Nanobody Recognition of Ribosomal Protein L24: A Course in Single Replacements

The target is the 50S ribosomal protein L24 from Sulfolobales, an order of archaea, and the sequence used may be one domain of it. L24 is a component of the large ribosomal subunit. The binder is a nanobody of 115 residues, and each chain is numbered sequentially from its first residue. Both the structures and the binding effects described here were calculated, not measured.

Target sequence: MDKVKVVARLSNDLIKEYNIKRITVRKDDTVRVIRGDNFGFEGKVTQVYHDTGRIAIEGLTRKKSDGTPIYIRVHASKVEITKLNTNDPRRREIINRISSSKKGGSKER

Starting binder sequence: EVQLVESGGGLVQAGESLRLSCAASGSIDGVNSWGWYRQPPGKQREGVAAILKTGTPDYAESVKGRFAISKANAKNTVYLQMNSLRPEDTAVYYCKVLGDFPNYWGQGTQVTVSS

Predicted complex (target, then binder):
């Protein structure tokens, strides 16, 4: 099926800190919307939709016709990650591996 | 309920400046960001500038260095100072608050920049 990795750019501060430009988005990452009708919104990722490449962000909702709130789904290309969720040791290993690969190529910051 | 009222639009010549105001009625506690969007003629609406939850401003690349957003907490108002205006800045400018409240767009204020 057409499942894709949901990848977003890191903020400039995070790029400098980790030497990573883009990474797969995870639940509990903090993101900021950088384009579109929701430009400027910042919050934690609550859900990642691998079939559409979209994410839901805590507090970014709209109301359905019956008044029920639902998340506005934002495409990952319209956000940047401002804080990485590093609670999962497996993710820390992935981050370290990617960071080390790029660091070996660039020598220094 | 929070109502947003935009003002300060008008007709100006290229290179001139204009200051937009957006006043909020009611509490905006808990809002995530408060900012400006614009819809150029025949084009999609786009983000221009916002005060983020942290209080830090963020800008679209096309306006960096020319526009400045600020907030006057005592007046419950956000401002957009637009300097060095260009014909491509012509648009209806909207104020919007993002947060736990329903998202509202105002009627907007027209900015027209003639060459």
């Amino acid at each position: 099926m057409d499942k894709v990795k949901v990848v977003a750019r890191l903020s400039n501060d995070l790029i400098k800190e980790y030497n990573i430009k883009r990474i797969t988005v995870r639940k509990d990452d903090t993101v900021r919307v950088i384009r579109g009708d929701n430009f400027g919104f910042e919050g934690k990722v609550t859900q990642v939709y691998h079939d559409t490449g979209r994410i839901a962000i805590e507090g970014l909702t709209r109301k359905k016709s019956d008044g029920t709130p639902i998340y506005i789904r934002v495409h990952a290309s319209k956000v940047e990650i401002t804080k990485l969720n590093t609670n999962d040791p497996r993710r820390r290993e992935i981050i370290n591996r990617i960071s080390s690969s790029k660091k070996g190529g660039s020598k220094e910051r | 309920e929070v109502q947003l009222v935009e003002s300060g639009g008008g007709l100006v010549q290229a290179g001139e400046s204009l200051r937009l105001s957006c006043a909020a009625s009611g509490s905006i506690d808990g809002v995530n960001s408060w900012g400006w969007y614009r819809q150029p003629p025949g084009k999609q609406r786009e983000g221009v500038a916002a005060i983020l939850k942290t209080g830090t401003p963020d800008y679209a690349e096309s306006v960096k260095g020319r526009f400045a957003i600020s907030k006057a907490n005592a007046k419950n108002t956000v401002y957009l100072q637009m300097n060095s205006l260009r014909p491509e800045d012509t648009a209806v400018y909207y104020c919007k608050v993002l947060g736990d409240f329903p998202n509202y767009w105002g009627q907007g204020t027209q900015v027209t920049v003639s060459s």

The starting design sat on a target surface formed by strand residues such as R32, G40, F41 and E42 and by loop residues such as D37, N38 and F39. This surface is mixed: F39 and F41 are aromatic, R32 is positive, and D37 and E42 are negative. In CDR1 of the binder, N32 lay against target F41 and E42, and S33 met G40. In CDR2, A50 touched F39, L52 touched R32 and G40, and D58 formed a salt bridge with R32. In CDR3, K96 hydrogen-bonded to the backbone of D37, and L98 rested on N38 and F41. Three framework residues, Y37, R45 and W105, gathered around D37, with R45 forming a salt bridge to it. Each mutant below was built on the best design so far, called the template, and compared with it.

The first mutant carried D58Y in CDR2 and F101Y in CDR3. Predicted affinity increased greatly, and this mutant became the template. D58 had paired with target R32 and touched F39; Y58 lay against R32, I34 and F39. F101 had no steady contact, whereas Y101 reached K63. A likely reason is that an aromatic ring suits the greasy I34 and F39 better than a small acid does, but the two replacements came together and the credit cannot be divided.

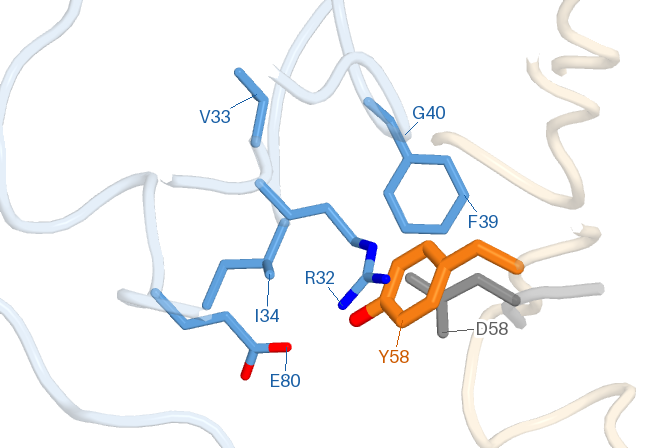
D58Y on the nanobody, with the old side chain in gray, the new one in orange and target residues, including R32, I34 and F39, in blue. Each close-up shows one of several predicted models, with close polar atoms joined by dashes; the text counts only contacts that most of the models share.

The next mutant combined A50Y in CDR2 with K96R in CDR3. It was a far poorer predicted binder, so the template stayed. In the template, A50 lay against target G40, while K96 hydrogen-bonded to N38 and to the backbone of D37. The mutant gave no reliable placement for either new side chain, so there are no new contacts to compare. Tyrosine is much larger than alanine and may have been too bulky at position 50, though the share of each replacement is unknown.

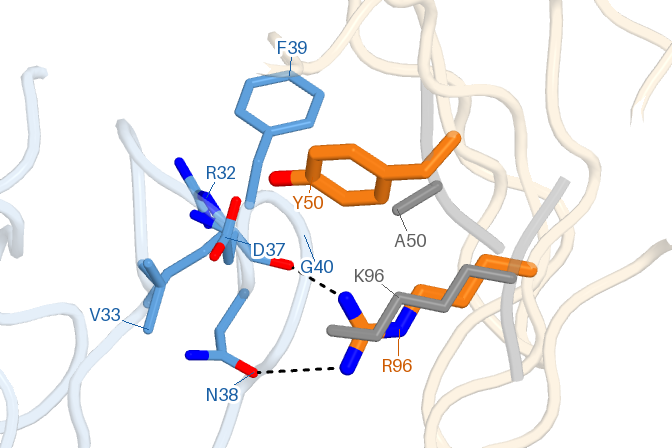
A50Y and K96R, shown with target residues including D37, N38, F39 and G40.

Y58E in CDR2 was then paired with G99M in CDR3. The pair was predicted to weaken binding severely and was not carried forward. Y58 had covered target R32, I34 and F39, and G99 had only brushed F41, G59, L60 and T61. The model could not place the mutant with confidence. Glutamate could in principle attract R32, but it has no ring to offer I34 and F39, which may be part of the problem.

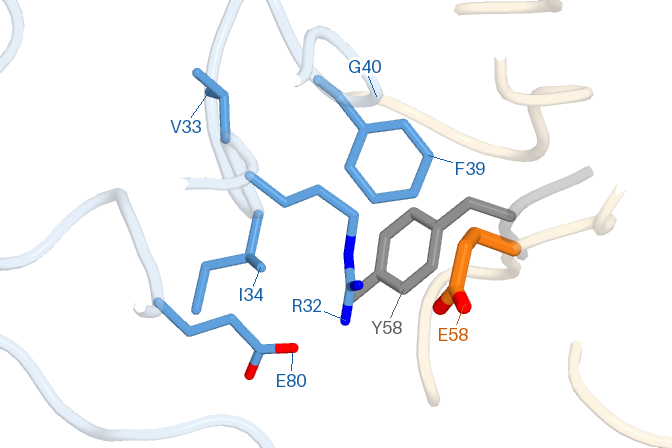
Y58E, shown with target residues including R32, I34 and F39.

A related mutant brought Y58R together with G99L. Predicted affinity again fell sharply, and the template was kept. The contacts at stake were the same: Y58 against target R32, I34 and F39, and G99 lightly touching its neighbors. Here too the predicted placement was unreliable. Arginine at 58 would bring a positive charge toward the positive R32, a plausible source of repulsion, but G99L may have contributed just as much.

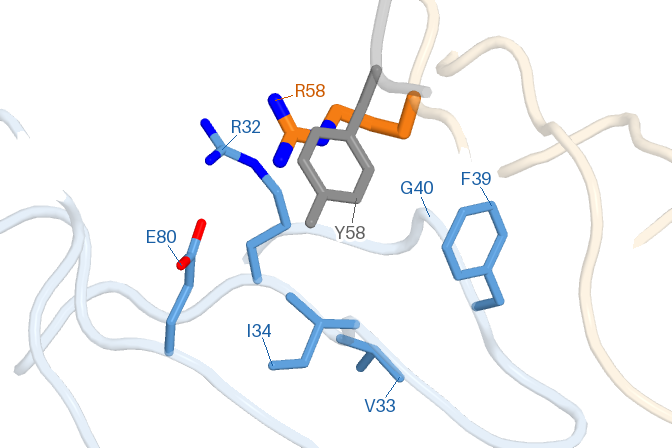
Y58R, shown with target residues including R32, I34 and F39.

N103S, in CDR3, was tested alone. Predicted affinity was essentially unchanged, and the template stayed in place. N103 had no steady contact with the target, and neither did S103. Exchanging one small polar residue for another where nothing is touched would be expected to matter little.

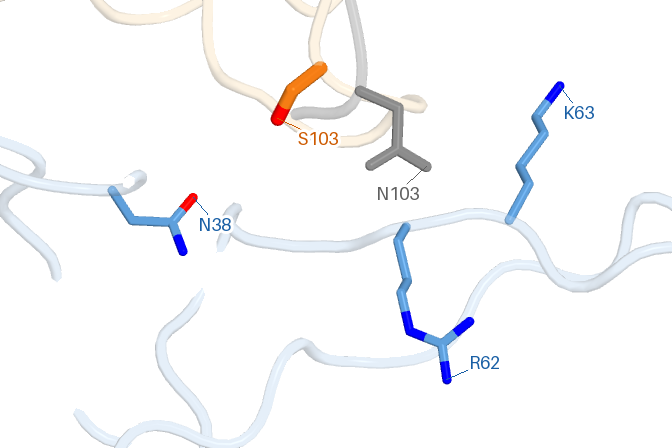
N103S, shown with target residues N38, R62 and K63.

Y58W kept an aromatic residue at position 58 but made it larger. The mutant was a poorer predicted binder, by a plain but not extreme margin, and was set aside. Y58 had touched target R32, I34 and F39; W58 kept R32 and F39 but lost I34. The larger ring system may fit this spot less well than tyrosine does.

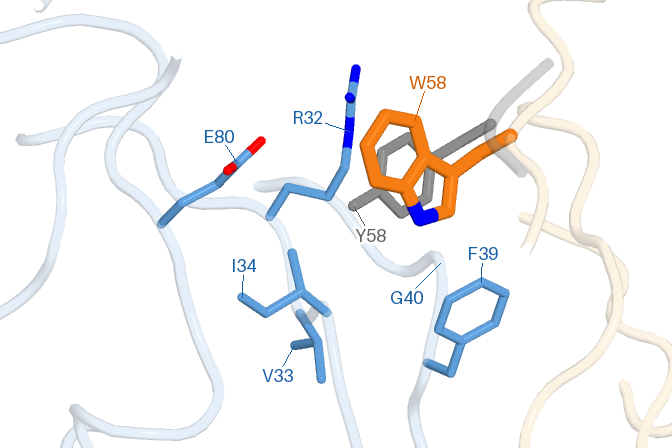
Y58W, shown with target residues including R32, I34 and F39.

Y59I in CDR2 and D100G in CDR3 were introduced together. The change in predicted affinity was negligible, so the template did not move. Y59 had only grazed target F39, and I59 had no steady contact. D100 had shared a backbone-to-backbone hydrogen bond with G59, which G100 lacked. Elsewhere N32 regained a hydrogen bond to the backbone of E42 and A50 regained F39, while Y37 and K96 each lost a hydrogen bond. These gains and losses may have roughly balanced.

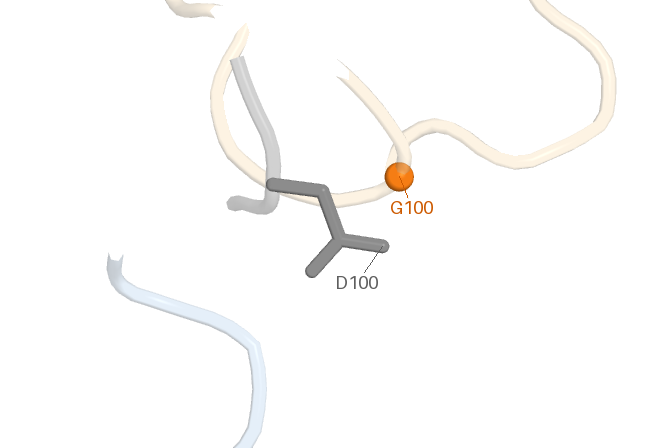
D100G, with the old binder laid onto the new pose and no target residue close enough to be drawn.

Y59F was next combined with L98E in CDR3. This mutant was predicted to bind far more weakly, and the template remained. Y59 had barely reached target F39, while L98 lay against F41. No trustworthy pose emerged for the mutant. Placing a charged glutamate where leucine had met an aromatic ring is a likely cause, since the acid would lose water without gaining a suitable partner, but Y59F was present too.

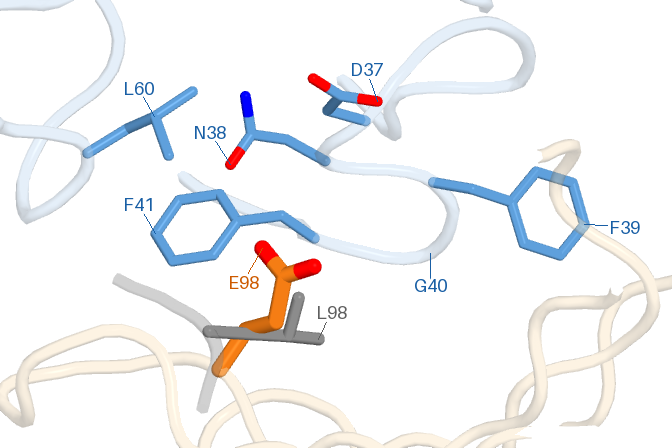
L98E, shown with target residues including N38, F41 and L60.

N32L, in CDR1, was made alone. Predicted affinity rose, a plain gain, and the mutant became the new template. N32 had held no steady contact in the previous template, whereas L32 lay against target F41 and G59. Around it, S33 came to touch F41, A50 touched F39, and L98 added L60, while K96 lost its hydrogen bond to N38. A greasy leucine plausibly suits the face of F41 better than a polar asparagine.

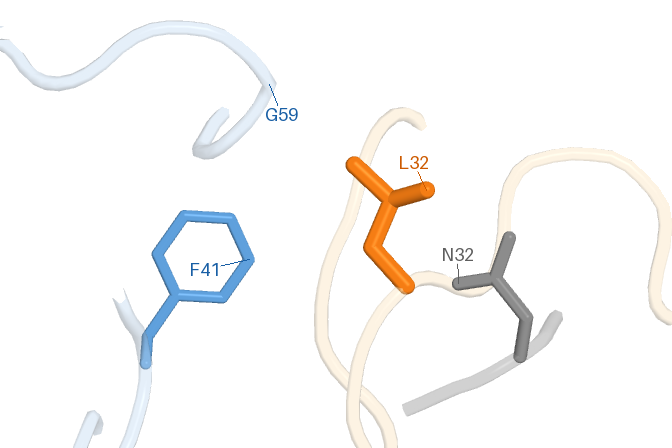
N32L, with the old binder laid onto the new pose and target residues F41 and G59 drawn.

G99S, in CDR3, added one small side chain to a glycine. The result was a far poorer predicted binder, and the template was unchanged. The backbone of G99 had hydrogen-bonded to target T61; S99 only skimmed that residue. L32 also lost G59, S33 lost F41, and R45 lost its salt bridge with D37. Even a small side chain may disturb the close backbone approach here.

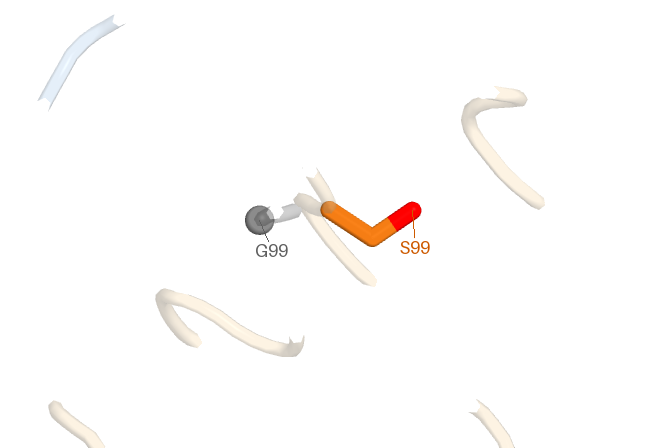
G99S, with the old binder laid onto the new pose and no target residue close enough to be drawn.

L98I and P102A, both in CDR3, were tried together. Predicted affinity dropped steeply, and the mutant was not kept. L98 had lain against target N38, F41 and L60, whereas I98 only grazed D37 and N38. P102 had made no steady contact, yet the backbone of A102 gained a hydrogen bond to R62. G99 lost its backbone bond with T61. The branched shape of isoleucine may fill this site less well than leucine, though the pair leaves that unproven.

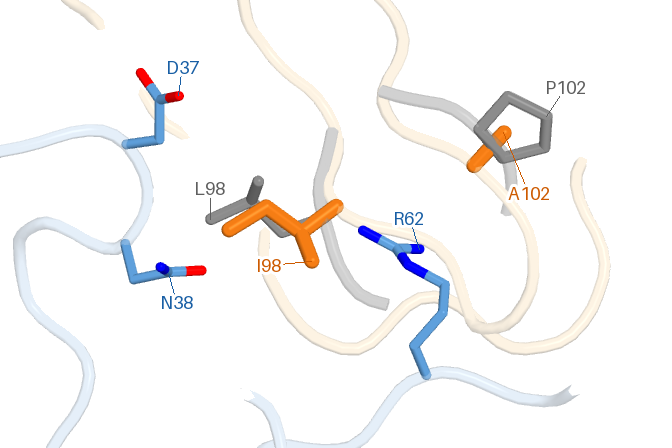
L98I and P102A, with the old binder laid onto the new pose and target residues D37, N38 and R62 drawn.

Y101D, in CDR3, was a single replacement. It was predicted to weaken binding greatly, and the template held. Y101 had lightly touched target T61 and R62, and D101 had no steady contact, despite a negative charge that might have been drawn to R62. L32 also lost F41 and G59, and S33 lost F41. The direct contact was too slight to account for so large a fall, and the wider losses may be part of the answer.

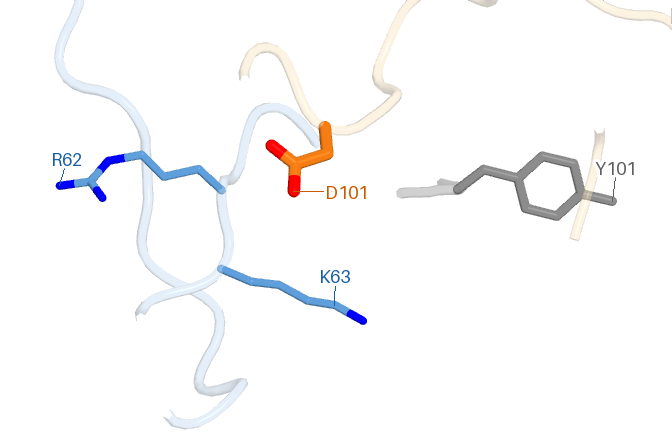
Y101D, with the old binder laid onto the new pose and target residues R62 and K63 drawn.

Y58D restored the starting design's residue at position 58, now on the improved template. Predicted affinity decreased sharply, and Y58 was retained. Y58 had covered target R32, I34 and F39; D58 formed a salt bridge with R32 but lost the other two, and A60 lost F39 as well. One charge pair apparently did not repay the lost greasy contact.

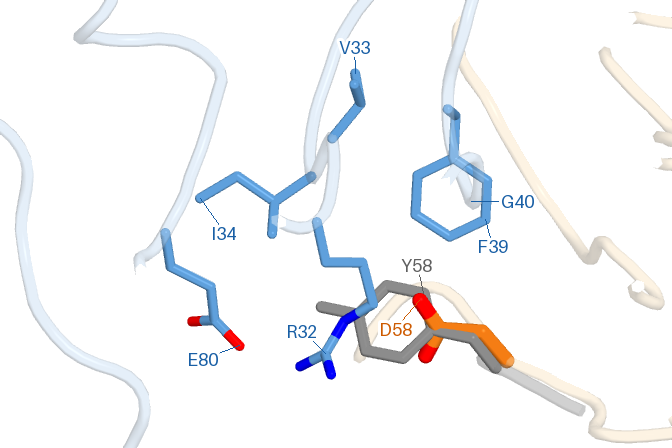
Y58D, shown with target residues including R32, I34 and F39.

S33Q in CDR1 was joined with D100L in CDR3. The mutant was a much poorer predicted binder and went no further. S33 and Q33 both touched target F41, but D100 had shared a backbone hydrogen bond with G59, and L100 had no steady contact. Y58 lost I34, L98 lost L60, and G99 lost its backbone bond with T61. The longer glutamine may have pushed its neighbors out of place, but this pair cannot show which replacement did the harm.

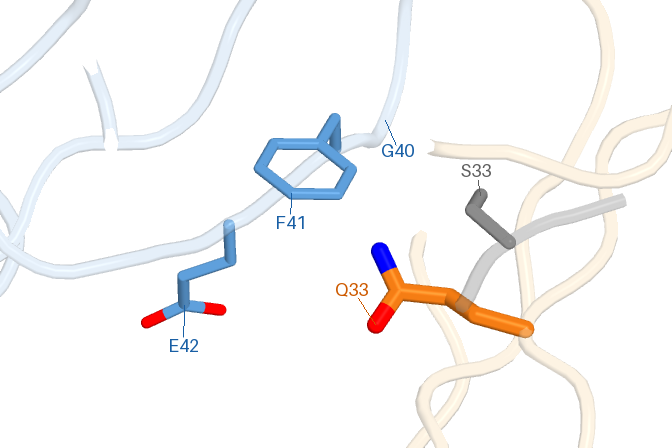
S33Q, shown with target residues G40, F41 and E42.

S33Q was then made alone. Predicted affinity again fell heavily, so the template stood. Q33 kept the contact with target F41 and even gained a hydrogen bond to the backbone of E42. Against that, L32 lost G59, A50 lost F39, and L98 lost N38. This single mutant shows that S33Q is enough to do harm in the prediction, and the greater size of glutamine is a reasonable suspect.

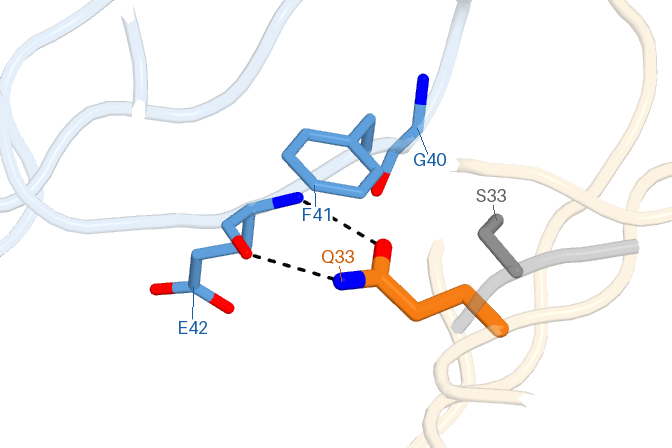
S33Q as a single replacement, shown with target residues G40, F41 and E42.

S33Q returned in the company of L98I. The pair was predicted to bind far less well, and the template was kept. Q33 now hydrogen-bonded to the backbone of target F39 and F41 and touched G40, while I98 kept F41 and L60 but lost N38. A50 lost F39, Y58 lost I34, and G99 lost its backbone bond with T61. Extra polar bonds evidently did not make up for the crowding that glutamine may cause.

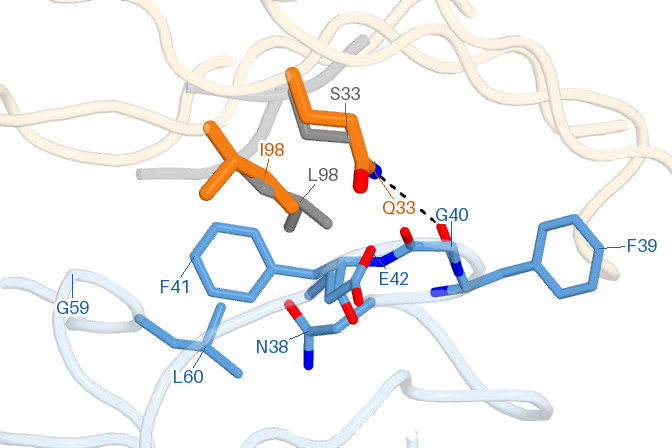
L98I and S33Q, shown with target residues including N38, G40, F41 and L60.

Y58Q placed a polar, uncharged side chain at position 58. Its predicted affinity was far lower, and the replacement was rejected. Y58 had touched target R32, I34 and F39; Q58 touched R32 and G40 and hydrogen-bonded to E42. S33 lost F41, and D100 lost its backbone bond with G59. Glutamine found a polar partner but gave up I34 and F39, which probably favor a ring.

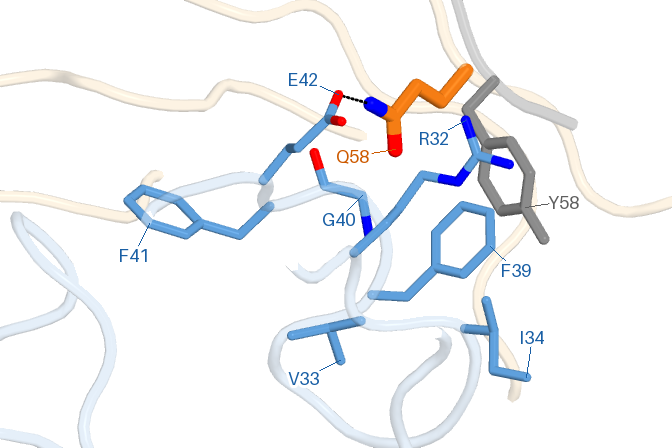
Y58Q, shown with target residues including R32, F39, G40 and E42.

Y59I, seen earlier beside D100G, was now made alone on the newer template. This time it was a far poorer predicted binder, and Y59 stayed. Y59 and I59 both merely brushed target F39, so the direct contact explains nothing. S33 lost F41, L98 lost L60, and G99 lost its backbone bond with T61. Why the same replacement was harmless before is not clear from the contacts.

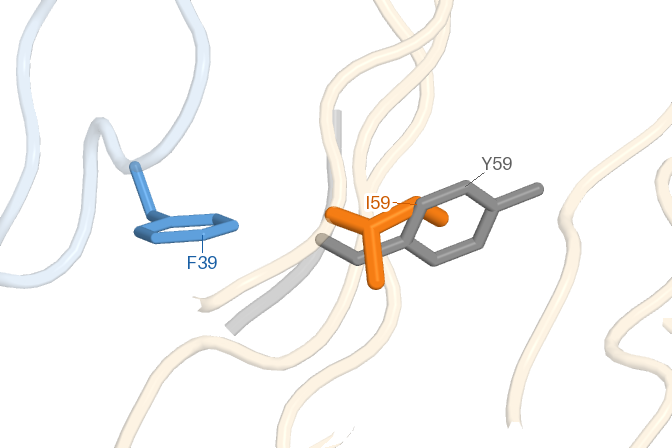
Y59I, shown with target residue F39.

Y58F removed only the hydroxyl group of the tyrosine. Predicted affinity declined, plainly but not drastically, and the template was left as it was. F58 touched the same target residues as Y58, namely R32, I34 and F39, and K96 gained a hydrogen bond to N38. However, L32 lost F41 and G59, and S33 lost F41. The hydroxyl may be useful, but no direct contact shows how.

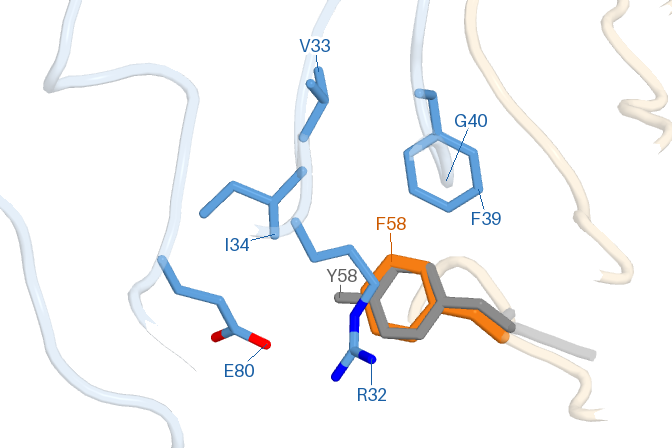
Y58F, shown with target residues including R32, I34 and F39.

The best design overall was therefore the N32L mutant, which differs from the starting design by D58Y, F101Y and N32L, and is predicted to bind far better than that design.

Final binder sequence: EVQLVESGGGLVQAGESLRLSCAASGSIDGVLSWGWYRQPPGKQREGVAAILKTGTPYYAESVKGRFAISKANAKNTVYLQMNSLRPEDTAVYYCKVLGDYPNYWGQGTQVTVSS

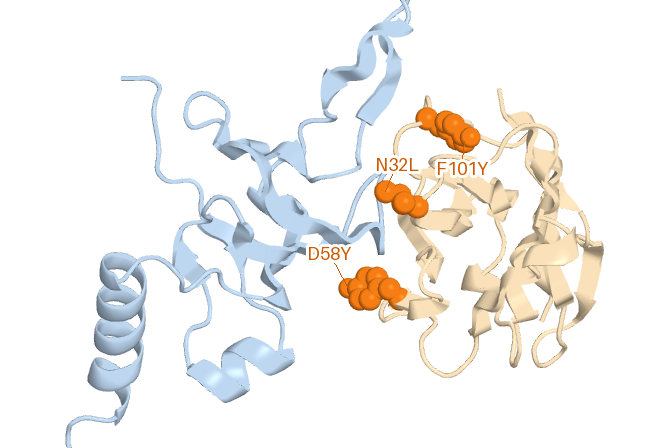
The whole final complex, with the target in pale blue, the binder in pale orange and the side chains that differ from the start as orange spheres.

What does this target want from a binder? The predictions favor tyrosine at position 58, over R32, I34 and F39. Tryptophan and phenylalanine were poorer there, and aspartate and glutamine much poorer; glutamate and arginine also did badly, though only alongside changes at G99. At position 32 they favor a greasy leucine against F41 and G59. Position 33 should stay small, since glutamine failed alone and in both pairs. Position 99 should stay glycine, whose backbone meets T61. Leucine looks best at 98, near N38, F41 and L60, but isoleucine and glutamate were tried only in pairs. Tyrosine at 101 is preferred to aspartate, while its advantage over phenylalanine was never isolated. A50 and K96 are best left alone, with the same caution, because they were changed only together. Position 103 appears free to vary between asparagine and serine, and the evidence at 59 and 100 is mixed. Y37, R45 and W105 surround D37 in the final model and were never varied, so keeping them is prudent rather than proven. Above all, the predictions warn against trading aromatic or greasy contact for a lone charge or hydrogen bond, and against adding bulk where the two chains run close.